Edits to a minibinder against NADPH-dependent 7-cyano-7-deazaguanine reductase

The target is NADPH-dependent 7-cyano-7-deazaguanine reductase: MEKKKSPYDELQEDIRKIKLPEIEVWENKYQDRDYIVVLDVPEFTCICPKTGLPDFGVIRVEYSPDKVCIELKSFKLYIVAFRDVGIFHEHLVNRIMDDIVKAAKPKWIRVEGVINPRGGIQTTVVAEYKSGSKKK

Starting binder: GDDYAVYFDYLAGFLRENFGLDDDDIELFFRLFPLTPREARLMYRMFRRNPRRFRRVFRRLRRLFRRRRRRRR

Folding the sequences together gives this model.
């Protein structure tokens, strides 16, 4: 008889296999200046890997465009797809940041996620990236 | 108009009709997974849109809830 790990193990595996839509971009016509784009996601939803139930929260993306801007319709579809994704909050915020950096290569980006608690602990996760950053 | 508290009733009805939870199960569910009224609306809409994704989850929860209630010895 196999040892039972979690009632959610099969659900977590299925959720992790879901592919996210591509984030599309378009030309930034104001490359001669620094400016900031803020994308607010006030009703963010994903799946808790432990319970298989929805988690709810807020995501804020702040970035400074370089050569391209994020195409908002594709970003909305990308965000909505997380409804089917089982992911821990720390990984969620970093995944969003990494996917945007890959697609848009911004001068800098900050992604903040505030995920509402299920049992008393609220998680806030912040990830940041700056183009050309090097640790020496 | 935008009183989200009604969604607790809608969600409870959906859990009963679609996931086979009885009233004791539903009471325990809301105690273990507290929701704001806005979150109840969001959860209700998610369950309505794709109940199959949550059917296995609630089958397991129902078993756990009933096991807890029957541990009187």

All structures and effects on binding here are computational predictions, not measurements.

Candidate 1, with binder edits p.Arg38Gln and p.Phe54Tyr, is predicted to be neutral for binding. Position 38 gives up only a glancing contact with target Glu43, and Tyr54 rests against target Ile47 and Pro54 just as phenylalanine does. The starting binder remains the current lead.

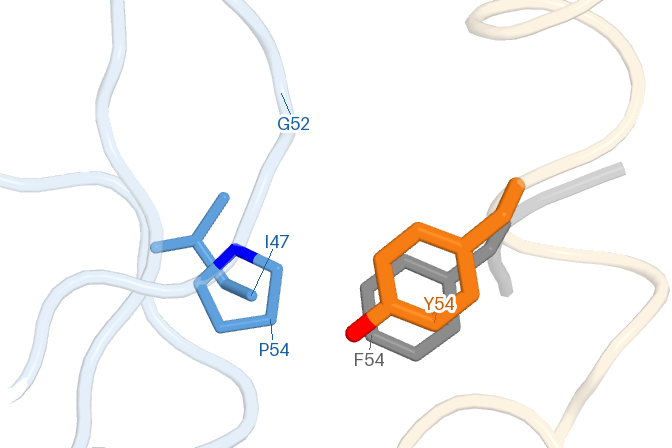
p.Phe54Tyr near target Ile47, Gly52 and Pro54, with the old side chain gray, the new one orange and target residues blue. Each close-up shows one of several predicted models, with close polar atoms joined by dashes; the discussion ignores those that don't recur across predictions.

Candidate 2 carries p.Glu39Tyr and p.Arg53Leu, and I'd call it a heavy loser for predicted binding. In the current lead, Glu39 touches target Phe56 and Arg53 forms a salt bridge with target Asp84. Leucine cannot keep that bridge, but the candidate has no reliable placement, so the cause is uncertain.

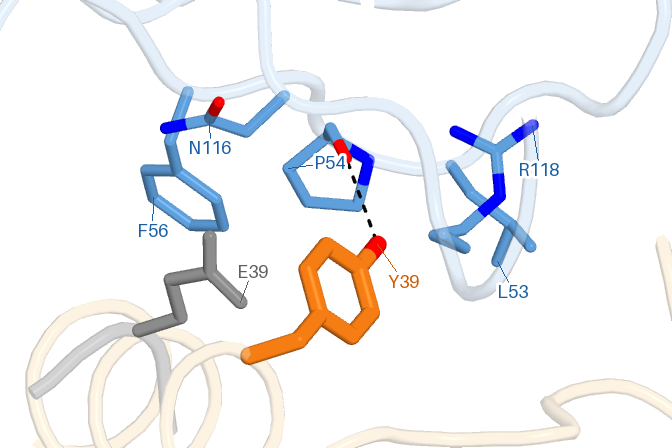
p.Glu39Tyr near target Phe56 and Asn116.

After p.Phe33Trp, p.Arg53Val, p.Phe54Tyr and p.Phe58Asp, candidate 3 is expected to show a large loss in affinity. Its position on the target is unresolved. The current lead's Phe33 and Phe58 both touch target Leu53, so a charged aspartate beside that hydrophobic residue is one suspect among the four edits.

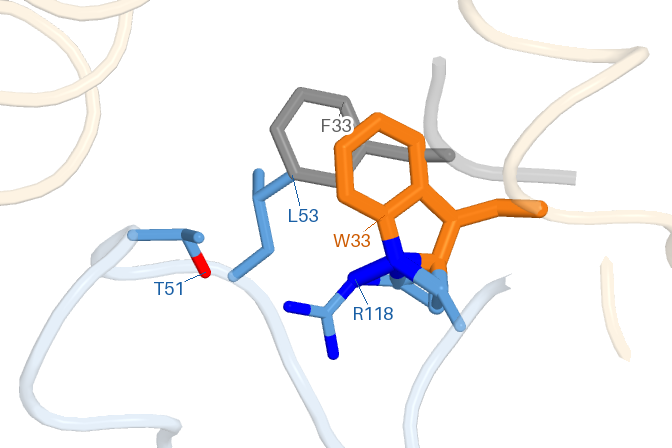
p.Phe33Trp near target Thr51, Leu53 and Arg118.

Candidate 4, with p.Ala5Glu, p.Gly13Asp, p.Glu39Tyr and p.Phe54Tyr, is computed to be favorable for binding and becomes the current lead. Binder positions 5 and 13 make no stable target contact. Tyr39 keeps target Phe56 and adds Asn116, while binder Tyr54 keeps target Pro54 but loses Ile47. Pairing aromatic rings at target Phe56 plausibly helps, although the edit is not isolated and also appears in candidate 2.

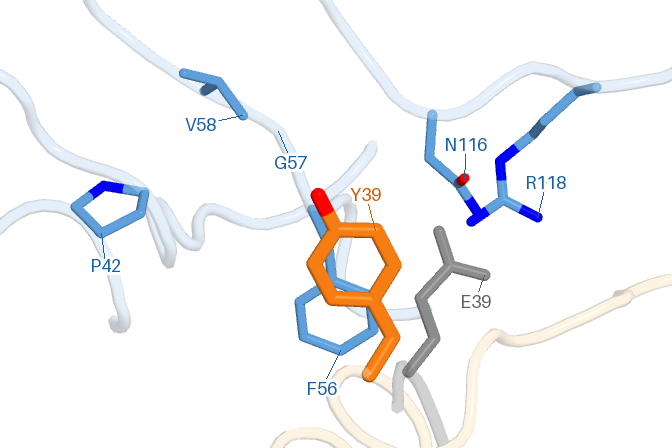
p.Glu39Tyr near target Phe56, Gly57 and Asn116.

I'd call p.Val57Asn, candidate 5, a loser for modelled binding. Binder Val57 sits against target Tyr8, Gly52 and Leu53. Asparagine retains only Gly52 of these and hydrogen-bonds to the backbone of target Thr51, while contacts shift elsewhere. The new bond apparently does not repay the lost nonpolar packing.

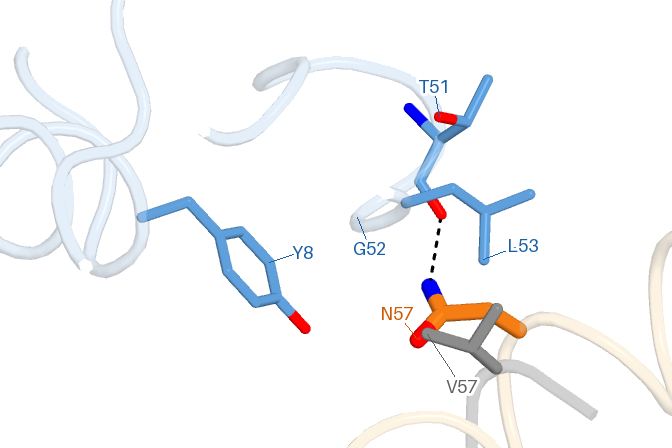
p.Val57Asn near target Tyr8, Thr51, Gly52 and Leu53.

After p.Leu42Val, candidate 6 shows a large predicted drop in affinity. Leu42, in the binder's third helix, spans target Glu43 and Phe56; valine touches Phe56 and Arg83 instead. Binder Tyr39 also loses target Asn116, and binder Tyr54 loses target Pro54, suggesting that the shorter, beta-branched side chain changes how the binder seats.

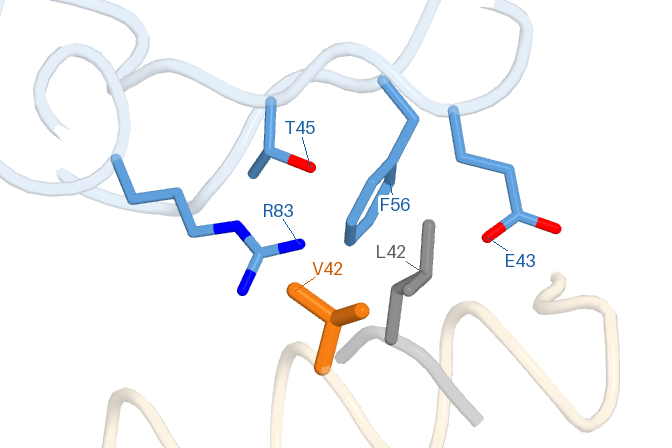
p.Leu42Val near target Glu43, Phe56 and Arg83.

Candidate 7, with p.Arg38Lys and p.Tyr39Arg, is predicted to be strongly unfavorable for binding. The current lead's Arg38 forms a salt bridge with target Glu43, which lysine merely touches. Binder Arg39 stays against target Phe56 but loses Asn116. Either the missing bridge or the missing aromatic ring could be responsible.

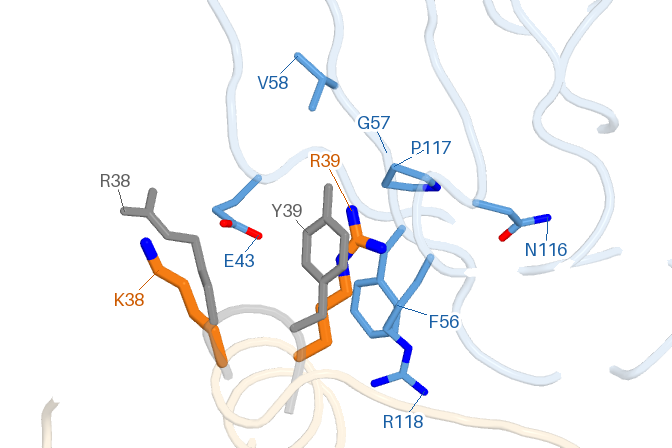
p.Tyr39Arg and p.Arg38Lys near target Glu43, Phe56 and Asn116.

I'd call p.Asn50Lys, candidate 8, a winner for predicted binding, and it becomes the current lead. Asn50, in a binder loop, has no lasting target contact, whereas the longer, positive lysine forms a salt bridge with target Asp84. That pairing probably drives the gain, though binder Leu61 also comes against target Leu53.

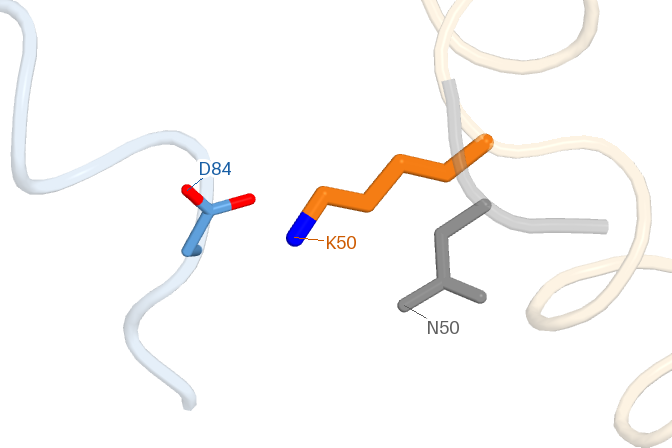
p.Asn50Lys near target Asp84.

After p.Asp13Gly, p.Tyr39Glu, p.Lys50Arg and p.Tyr54Trp, candidate 9 is expected to fall far below the current lead in affinity. Local contacts explain little: Glu39 touches target Phe56 and hydrogen-bonds to target Asn116, Arg50 keeps the salt bridge, and Trp54 adds target Ile47. Losses elsewhere, between the third helix and target Arg83 and Leu53, may matter.

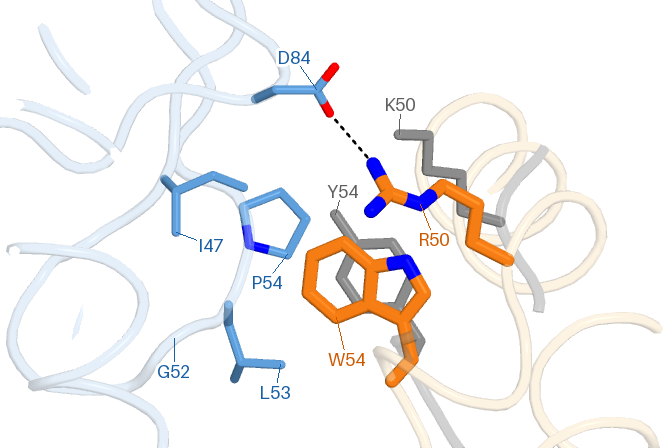
p.Tyr54Trp and p.Lys50Arg near target Ile47, Pro54 and Asp84.

Candidate 10, with p.Tyr39Glu and p.Met46Phe, is computed to be very unfavorable for binding and yields no dependable complex. The current lead's Met46 fits among target Thr45, Pro54 and Arg83, where a rigid ring may suit less well than flexible methionine. Removing binder Tyr39 from target Phe56 and Asn116 could also contribute.

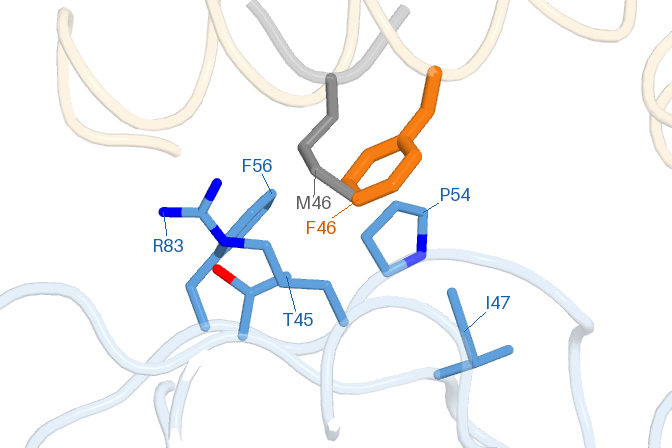
p.Met46Phe near target Thr45, Pro54 and Arg83.

Candidate 11 combines p.Met43Phe, p.Arg49Lys, p.Tyr54Arg and p.Phe58Tyr, and I'd call it a predicted loser by a wide margin. The replaced residues contact target Phe56, Arg83 with Asp84, Pro54 and Leu53, respectively. Added charge or polarity against the target's nonpolar patch may hurt, but the new arrangement is too uncertain to tell.

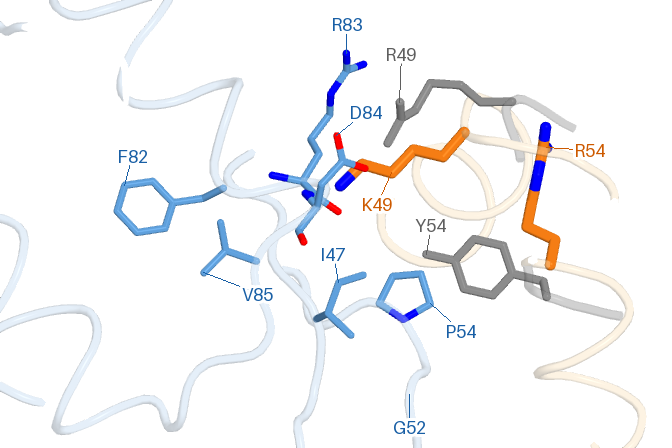
p.Arg49Lys and p.Tyr54Arg, overlaid on the earlier design's pose, near target Pro54, Arg83 and Asp84.

After p.Phe33Tyr, p.Met46Trp, p.Val57His and p.Leu61Trp, candidate 12 shows a steep loss in modelled affinity. Binder Phe33, Val57 and Leu61 all contact target Leu53, and binder Met46 lies against target Pro54. Every replacement is larger, so crowding is plausible, though no trustworthy structure supports it.

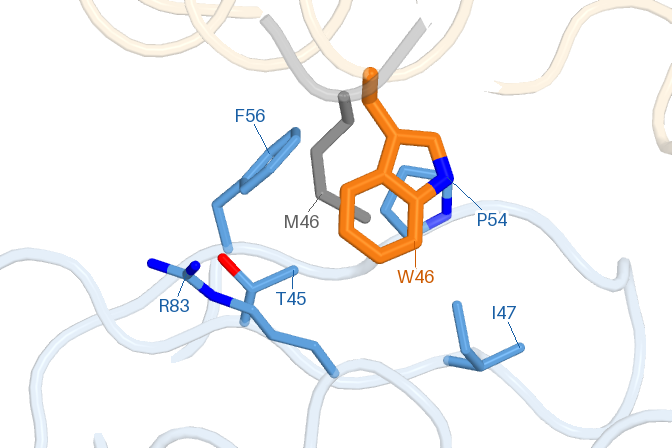
p.Met46Trp near target Thr45, Pro54 and Arg83.

Candidate 13, with p.Leu42Ala and p.Arg49Met, is predicted to be unfavorable for binding. Ala42 keeps target Phe56 but no longer reaches Glu43. Binder Met49 leaves the interface, removing a like-charge approach to target Arg83 but also the packing there and a salt bridge with target Asp84. The combined losses seem to outweigh any relief from repulsion.

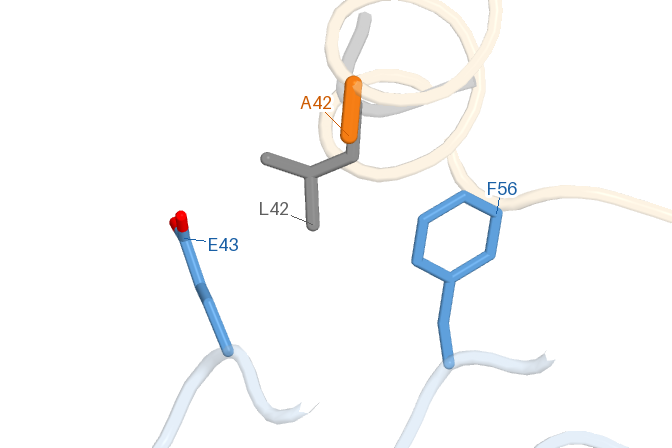
p.Leu42Ala near target Glu43 and Phe56.

Candidate 14 carries p.Phe33Tyr, p.Tyr39Phe, p.Met46Arg and p.Arg60Pro, and I'd call it a heavy loser for computed binding. It cannot be placed reliably. Arginine at binder position 46 could repel target Arg83, and although binder Arg60 only grazes target Pro7, a proline there could disrupt the fourth helix.

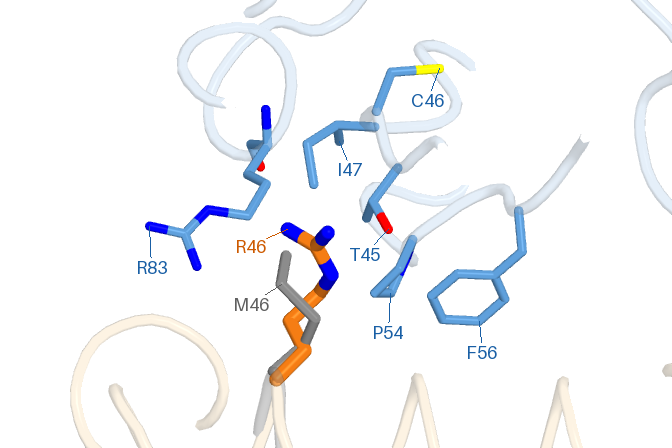
p.Met46Arg, overlaid on the earlier design's pose, near target Thr45, Pro54 and Arg83.

After p.Asp24Glu and p.Arg53Tyr, candidate 15 is expected to gain affinity, and it becomes the current lead. Binder position 24 stays off the interface, and by this stage Arg53 has no stable target partner either. Tyr53 lies against target Leu11, Ile15 and Gly52 and hydrogen-bonds to the Gly52 backbone. A ring with a polar tip suits this mixed surface, making it the likelier contributor, though it is not tested alone.

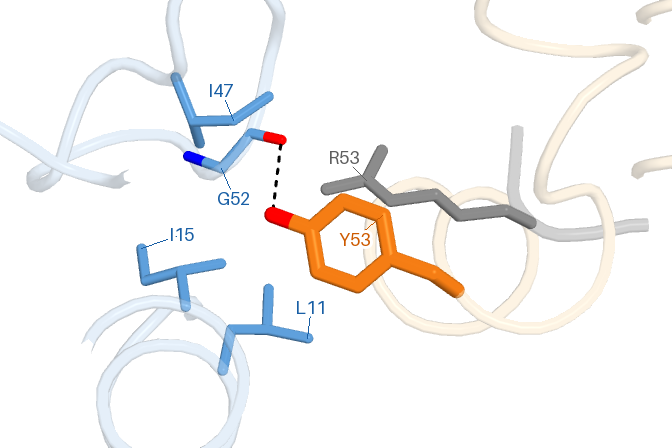
p.Arg53Tyr near target Leu11, Ile15 and Gly52.

Candidate 16, p.Tyr54Phe, is modelled as neutral for binding, so the current lead keeps Tyr54. Both rings touch target Pro54, and phenylalanine adds target Ile47 without evident benefit. The hydroxyl appears dispensable, consistent with candidate 1.

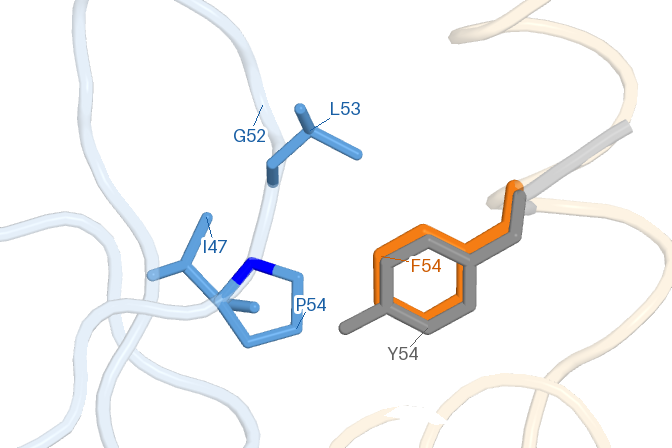
p.Tyr54Phe near target Ile47 and Pro54.

The best design is candidate 15, which has a confidently modelled interface and is predicted to bind far better than the start. It carries p.Ala5Glu, p.Gly13Asp, p.Asp24Glu, p.Glu39Tyr, p.Asn50Lys, p.Arg53Tyr and p.Phe54Tyr.

Final binder: GDDYEVYFDYLADFLRENFGLDDEDIELFFRLFPLTPRYARLMYRMFRRKPRYYRRVFRRLRRLFRRRRRRRR

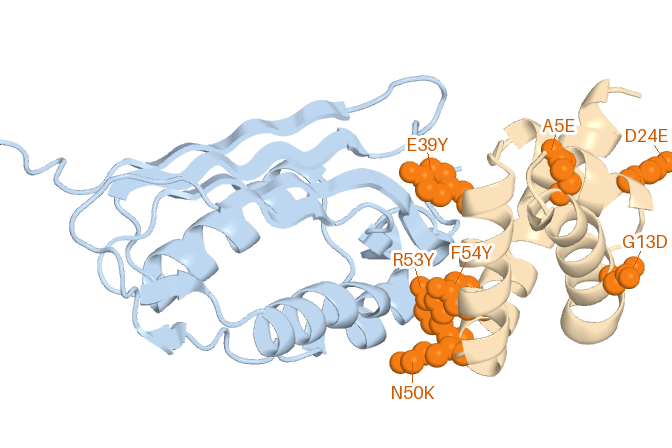
The final complex, with the target pale blue, the binder pale orange and side chains that differ from the start as orange spheres.

The predictions favor a binder that covers target Leu53, Pro54 and Phe56 with well-fitted hydrophobic side chains. On the binder, Phe33, Phe47, Val57, Phe58 and Leu61 surround the first of these; Met43, Met46 and either Tyr54 or Phe54 cover the second; and Leu35, Tyr39, Leu42 and Met43 meet the third. Single edits support leucine over valine at 42 and valine over asparagine at 57. Around this patch, the predictions favor binder Lys50, probably alongside Arg49, facing target Asp84. Tyrosines at binder positions 39 and 53 also look useful, the latter reaching target Leu11 and Ile15, though both rest on combined edits.

They disfavor shortening binder position 42 or making 57 polar. With less certainty, because those edits come in groups, they also argue against bulky rings or positive charge at 46, charged residues at 39, 54 or 58, and proline within the fourth helix.